The target is a carbohydrate kinase PfkB domain-containing protein from Terriglobia, and the sequence used here may represent a single domain of it. The site combines helices, strands and loops, with a hydrophobic patch bordered by charged residues. The binder is a helical minibinder of 63 residues.

Target sequence: MISGARLLHIDGHDTPAVARAAEIARAHGIPVTVDVDTVYHGFDRVLPNIDYLITSSEFPPQWTNERDPFRALIMIQQEFGMKVAAMTLGAFGAIARMDGEFVYSPAFVVDCVDTTGAGDVFHGAFCYSILEGLKLRDALDFSNAMAALNCMEIGARGGIRDAAAARDLIATGQRRSKRDFVQRASS

Starting binder sequence: MKEYLEKNLEAESIEEKRKVFKEFHKKYYNDPSVPDKKYQENLIAIGIILAEEGVFKYNLESF

Structure prediction before any mutation:
Amino acid sequence: MISGARLLHIDGHDTPAVARAAEIARAHGIPVTVDVDTVYHGFDRVLPNIDYLITSSEFPPQWTNERDPFRALIMIQQEFGMKVAAMTLGAFGAIARMDGEFVYSPAFVVDCVDTTGAGDVFHGAFCYSILEGLKLRDALDFSNAMAALNCMEIGARGGIRDAAAARDLIATGQRRSKRDFVQRASS
Amino acid sequence: MKEYLEKNLEAESIEEKRKVFKEFHKKYYNDPSVPDKKYQENLIAIGIILAEEGVFKYNLESF
Repeated sequence: MISGARLLHIDGHDTPAVARAAEIARAHGIPVTVDVDTVYHGFDRVLPNIDYLITSSEFPPQWTNERDPFRALIMIQQEFGMKVAAMTLGAFGAIARMDGEFVYSPAFVVDCVDTTGAGDVFHGAFCYSILEGLKLRDALDFSNAMAALNCMEIGARGGIRDAAAARDLIATGQRRSKRDFVQRASS
Repeated sequence: MKEYLEKNLEAESIEEKRKVFKEFHKKYYNDPSVPDKKYQENLIAIGIILAEEGVFKYNLESF
């Protein structure tokens, strides 16, 4: 018996095609993930068919005209009904809302050489995590760890070796501290 | 705004952390002198502190 669910991953490019693909996926019970960092025209036709919305921290306030990003995420999730609504926080990780609660996954402290592609790696790792049936916090931790490895230029190639390195980083790595956030936010 | 973030970080109970979150929101949410980006970054920082304590339900009516 094949137990793996297929998954549709989309972004905002070619919004009419993406909206149709999301409708078809929903009709077939295929989960849909979205990577978005800007408001695309017509994206209101995509959002009703999304299961996992992962945005930049700027997207929810821009979409809703709500100044509070947490309230903005709640408003989007309530309006469109997606299972998970999340914001990526760059060097500080990601925060997501599921089942009425927010979950935070701190980023890992690494010797960063090049941040190119970190976002794409995060989203790909999240898709992998959903296909593997990971719980939300574990999916976010894995995604953050894979993105951190990408920034070190050692783990960007994918495959089983990169997954093992990510699990090692999760088990033993240093996470961004709450005090680091306080210092960043107040500067 | 820094005083609220420090107070939240150093609070010893989840209930006290939630009170600081509510006070921060009440003070700055409607303050036109605070740019949206600065408000958002600070509120996210406070919310992350709440989330790491394992219980974060954002509901203005429940504060």

In the starting complex, the binder's third helix lies across target Pro69, Phe70, Leu89, Tyr104 and Phe181. The loop before that helix meets target Glu66 and Arg67, while the first helix rests against the target helix spanning Lys178 to Ser186. Each step mutates the best design so far, called the reference, and is compared with it. All structures and effects on binding described here come from computational prediction rather than experiment.

## Step 1: K2E

The mutation K2E, in the first helix, leaves the design about level with the reference by the score. Glutamate rests against target Ser186 just as lysine does, which suggests that charge matters little at this contact. The starting design remains the reference.

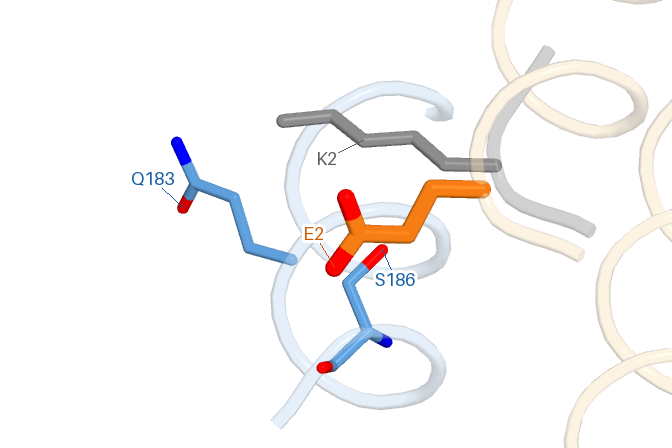
K2E is shown near target Gln183 and Ser186, with the old side chain in gray, the new one in orange and target residues in blue. These views use one predicted model apiece and draw its polar contacts as dashes; a bond that most other predictions lack is treated as absent in the text.

## Step 2: K38R

K38R, in the third helix, makes no appreciable difference to the score and is not kept. Lysine donates a hydrogen bond to the backbone of target Ser187, whereas arginine only grazes that residue. The bond appears dispensable, although shifts in the contacts of the binder's tail may offset its loss.

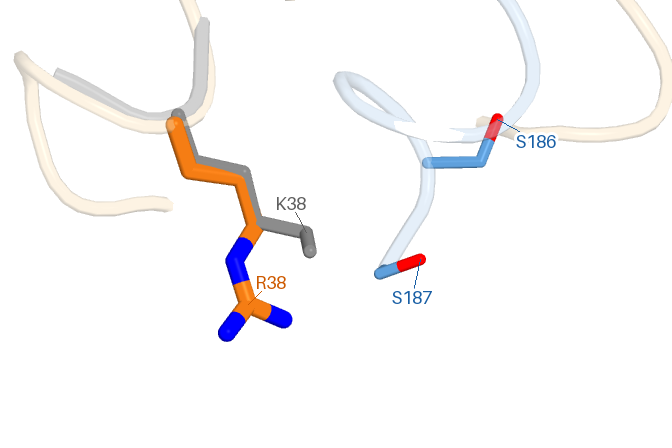
K38R is shown beside target Ser186 and Ser187.

## Step 3: Y29F

With Y29F, in the loop after the second helix, the design is inferior by the score. Binder Tyr29 hydrogen-bonds to target Glu66 and lies against Glu66 and Arg67. Phenylalanine keeps the Glu66 packing and a backbone hydrogen bond to Arg67, but loses the bond to Glu66 and the packing against Arg67. The missing hydroxyl is the likely cause, and tyrosine stays.

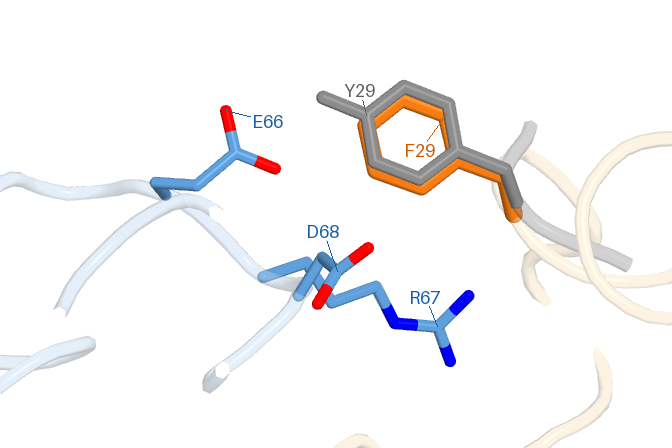
Y29F is shown with target Glu66, Arg67 and Asp68.

## Step 4: Y29L

Y29L, at the same loop position, is far inferior by the score and is discarded. Leucine makes no stable contact with the target, and binder Lys38 and Asn42 lose their hydrogen bonds to the backbone of target Ser187 and Ala185. Comparison with phenylalanine suggests that the aromatic ring helps seat this loop, in addition to what the hydroxyl provides.

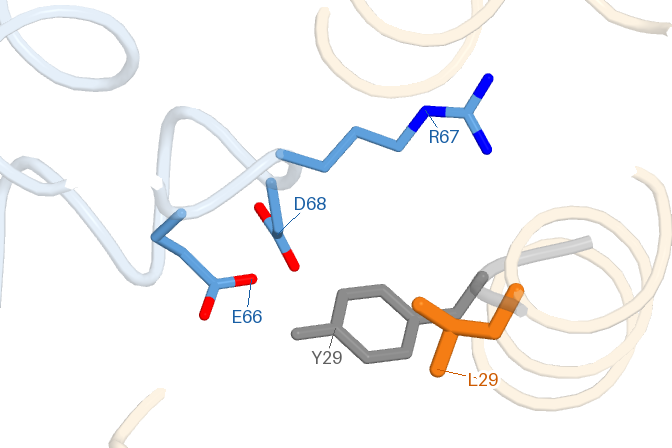
Y29L is shown near target Glu66, Arg67 and Asp68.

## Step 5: I48D

The third-helix mutation I48D gives a design far inferior by the score. Isoleucine sits against target Leu89, Tyr104 and Phe181. Aspartate trades Leu89 for Phe92 and hydrogen-bonds to Tyr104, while binder Asn42 loses its hold on target Ala185. The new bond probably cannot repay the cost of stripping water from a carboxylate among hydrophobic side chains. The reference is unchanged.

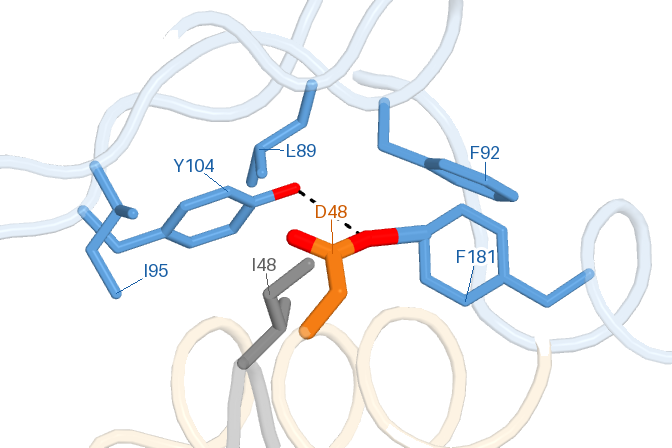
I48D is shown among target Leu89, Phe92, Ile95, Tyr104 and Phe181.

## Step 6: K2R

K2R is comparable to the reference by the score and is not adopted. Where lysine lies against target Ser186, arginine only brushes Val182, Ala185 and Ser186. With lysine, glutamate and arginine all faring alike, this end of the first helix seems to contribute little to predicted binding.

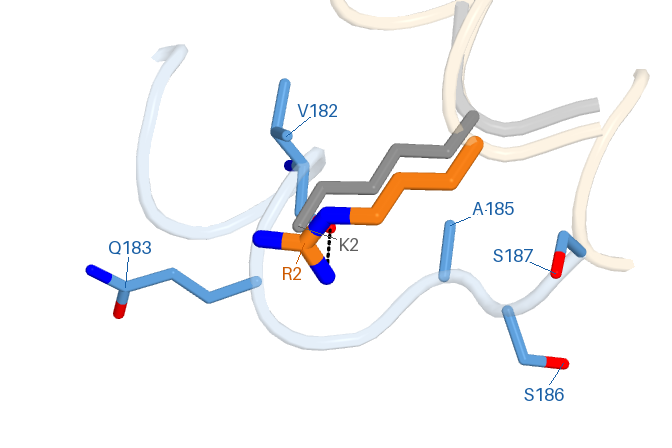
K2R is shown near target Val182, Ala185 and Ser186.

## Step 7: L5S and Y39D

Together, L5S and Y39D are far inferior by the score, and both are dropped. In the reference, Leu5 of the first helix touches target Val182, and Tyr39 of the third lies against target Arg67 and Asp68. The variant cannot be placed reliably on the target, so its contacts are unknown. Lost packing or repulsion between the new aspartate and Asp68 could contribute, but neither mutation is tested alone.

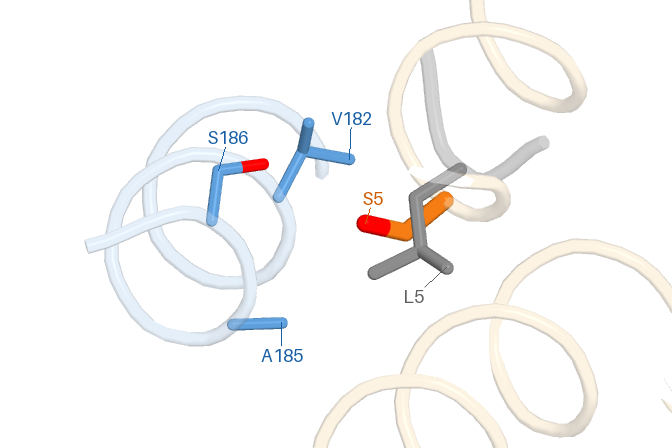
L5S is shown with target Val182, Ala185 and Ser186.

## Step 8: Y28E

Y28E, at the end of the second helix, is inferior by the score and is set aside. Both residues make a backbone hydrogen bond to target Arg67, so the direct contact does not explain the result. Elsewhere, binder Asp31 loses its bond to Arg67, and binder Leu9 separates from target Lys178 and Arg179. The tyrosine may therefore help position the binder indirectly.

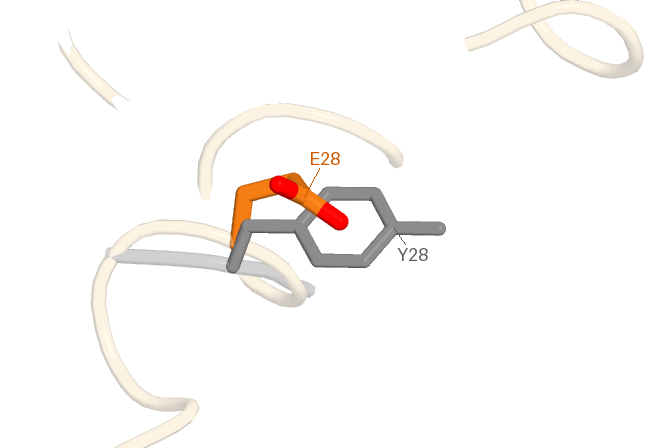
Y28E is shown with no target residue near enough to be drawn.

## Step 9: Q40H and I48A

The pair Q40H and I48A, both in the third helix, is inferior by the score. Histidine preserves the packing of glutamine against target Pro61 and Pro69, along with its hydrogen bond to the Arg67 backbone. Alanine keeps contact with target Tyr104 and Phe181 but no longer reaches Leu89. This step alone cannot apportion the effect, and the starting design remains the reference.

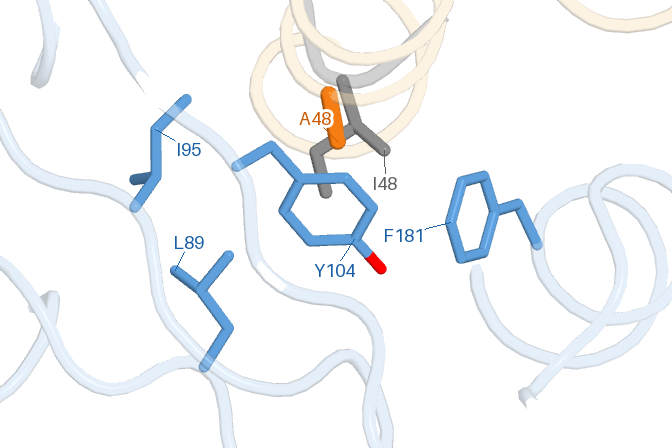
I48A, one mutation of the pair, is shown with target Leu89, Ile95, Tyr104 and Phe181.

## Step 10: L9R

Introducing L9R into the first helix makes the design inferior by the score. Leucine nestles against target Lys178, Arg179 and Val182, whereas arginine finds no lasting contact. A nonpolar side chain can lie along the hydrocarbon portions of lysine and arginine, while another positive charge is plausibly repelled. Leucine is retained.

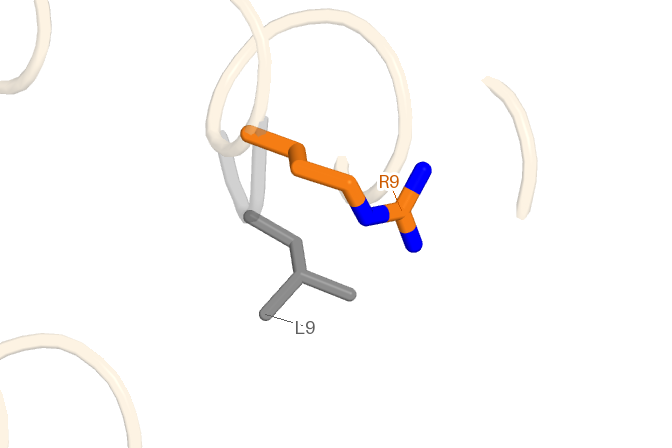
L9R is shown with the old binder superimposed on the new pose and no target residue close enough to draw.

## Step 11: I48A

On its own, I48A is superior by the score and becomes the new reference. Alanine gives up target Leu89 but still touches Tyr104 and Phe181. Binder Glu53 gains packing against target Lys178, binder Val55 meets target Glu101, and binder Leu60 forms a backbone hydrogen bond to target Arg71. A smaller nonpolar side chain may let the helix and tail settle more favorably. The result also points to Q40H as the liability in step 9, despite its preserved contacts.

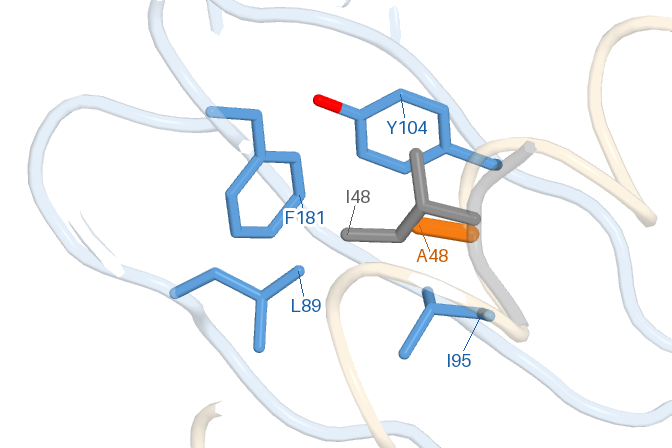
I48A is shown facing target Leu89, Ile95, Tyr104 and Phe181.

## Step 12: Q40L

Against the new reference, Q40L is far inferior by the score. Leucine keeps target Pro69 and meets Glu58, but loses Pro61 and cannot reproduce glutamine's hydrogen bond to the Arg67 backbone. The salt bridge from binder Glu6 to target Arg179 also disappears, as does the contact of binder Phe21 with target Phe70. Since histidine keeps the hydrogen bond yet also appears unfavorable, both the polarity and the shape of glutamine probably matter. Glutamine stays.

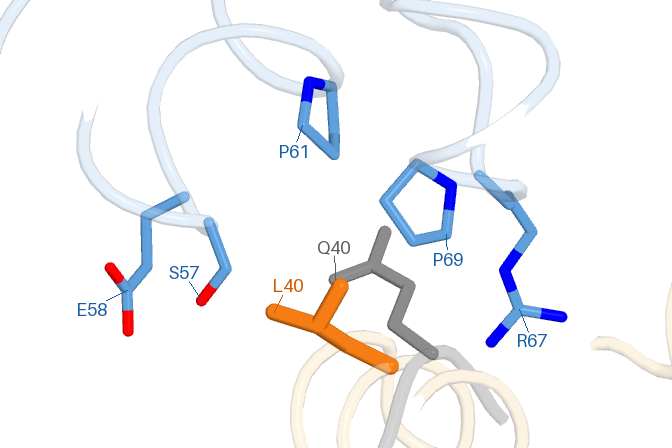
Q40L is shown with target Ser57, Glu58, Pro61, Arg67 and Pro69.

## Step 13: I49V

I49V shortens a third-helix side chain by one carbon and is inferior by the score. Both residues touch target Lys178, and binder Ala51 gains a contact with target Tyr104, so the contacts offer no clear explanation. Valine may fill the space less well or favor the helix less. The mutation is not kept.

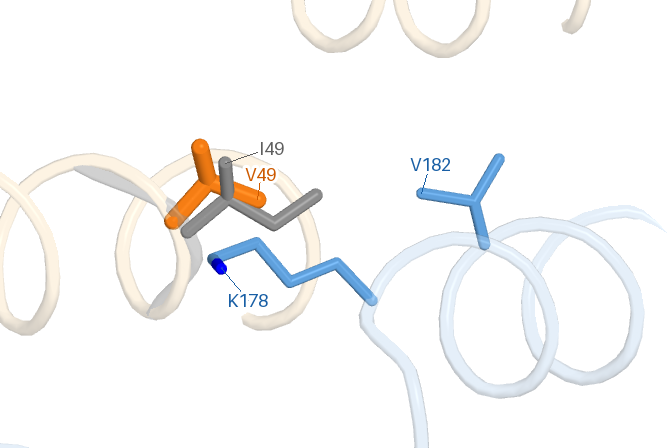
I49V is shown beside target Lys178 and Val182.

## Step 14: H25Q and E52D

Combining H25Q in the second helix with E52D in the third yields a design superior by the score. Glutamine maintains histidine's hydrogen bond to target Asp68 without the accompanying packing. In the reference, binder Glu52 touches only target Tyr104; aspartate keeps that contact and restores the packing and salt bridge with target Lys178 seen in the starting design. The shorter acid may present its charge more suitably, but neither mutation can be credited separately. Both join I48A in the reference.

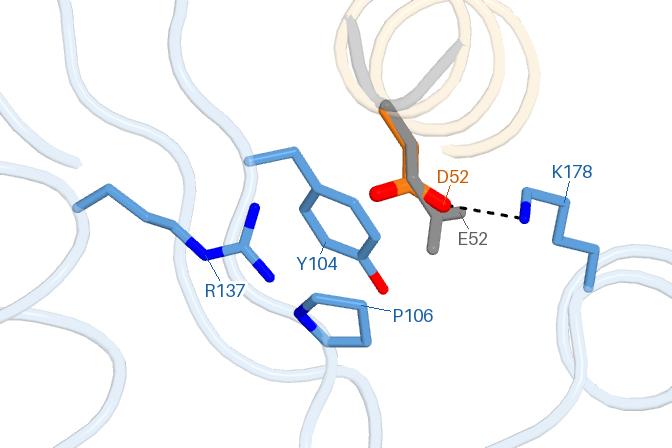
E52D is shown with target Tyr104, Pro106, Arg137 and Lys178.

## Step 15: L60M

L60M, in the binder's tail, is roughly equivalent to the reference by the score. Methionine retains the backbone hydrogen bond to target Arg71 and the packing against Arg71 and Ile74, but loses Met75. This surface seems to accept either hydrophobic side chain, and leucine remains.

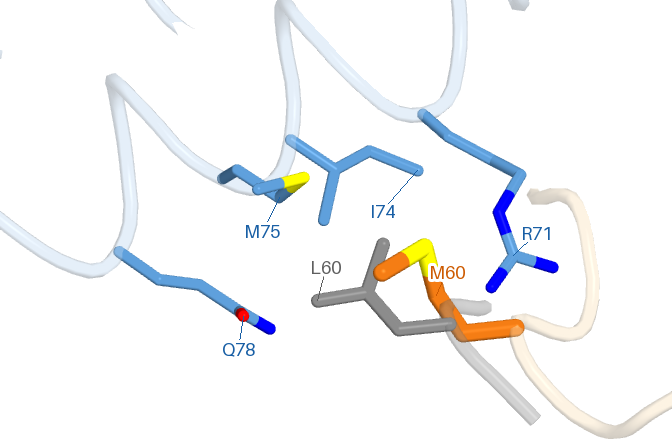
L60M is shown against target Arg71, Ile74, Met75 and Gln78.

## Step 16: Y39P and L60V

The design carrying Y39P and L60V is far inferior by the score and is not taken forward. In the reference, binder Tyr39 covers target Arg67 and Asp68, and binder Leu60 meets target Arg71, Ile74 and Met75. No dependable arrangement is predicted for the variant. Proline removes an aromatic ring and may distort the third helix, while valine shortens the tail's side chain, but their effects cannot be separated.

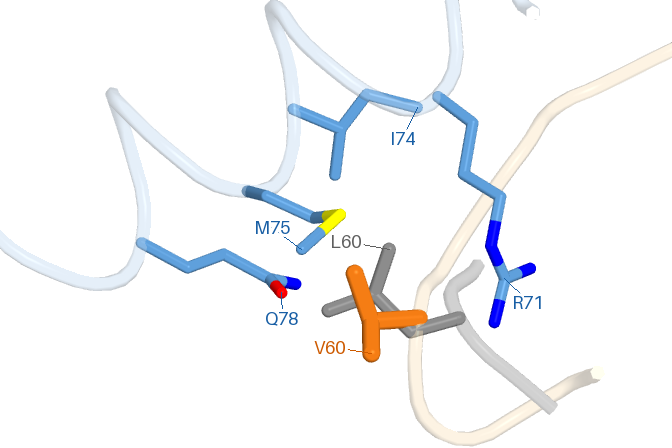
L60V is shown with target Arg71, Ile74, Met75 and Gln78.

## Step 17: D31Y

D31Y, in the loop before the third helix, is far inferior by the score, and the reference stands. Binder Asp31 makes a backbone hydrogen bond to target Arg67, whereas the variant's placement is too uncertain to assign contacts. A backbone bond needs no particular side chain, so the cause may be conformational: aspartate often stabilizes turns, and a bulky tyrosine could reshape this one.

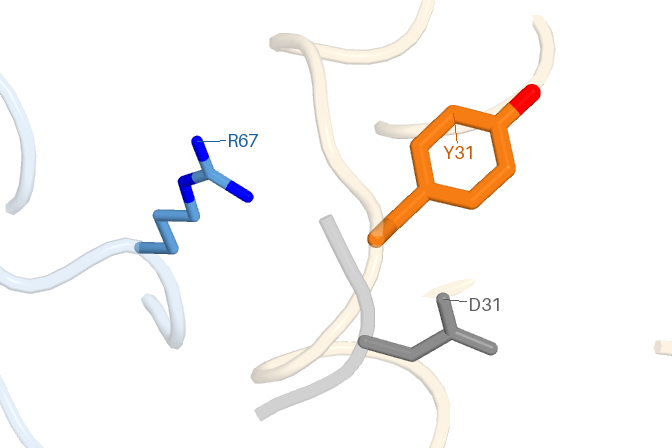
D31Y is shown near target Arg67.

## The resulting design

The best design is that of step 14, carrying H25Q, I48A and E52D. It is far superior to the starting design by the score, and its interface is predicted with confidence.

Final binder sequence: MKEYLEKNLEAESIEEKRKVFKEFQKKYYNDPSVPDKKYQENLIAIGAILADEGVFKYNLESF

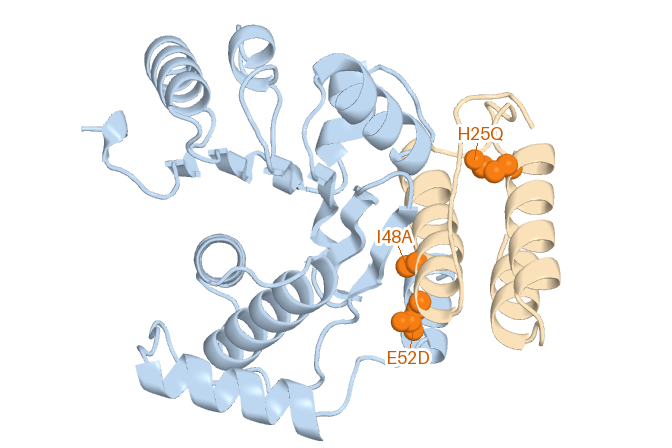
The whole final complex is shown with the target in pale blue, the binder in pale orange and side chains that differ from the start as orange spheres.

## What the predictions favor

The predictions favor a binder that closely cradles the target loop from Glu66 to Asp68. On the binder, this calls for tyrosine at position 29, with both ring and hydroxyl, glutamine at 40, and retention of Tyr28 and Asp31, which may support the local shape. Tyr39 also seems worth preserving, although it is changed only in paired mutations.

Facing target Tyor104 and Phe181, binder position 48 does best with the small, nonpolar alanine. Around target Lys178, the preferred binder residues are hydrophobic Leu9 and Ile49, with acidic side chains nearby; Asp52 is favored in combination with Gln25, which bonds to target Asp68. Binder positions 2, 38 and 60 tolerate the single substitutions tried.

The changes to avoid, for predicted binding, are an acid in the hydrophobic patch at position 48, a positive charge at 9, leucine at 29 or 40, and a bulky ring in the loop at 31.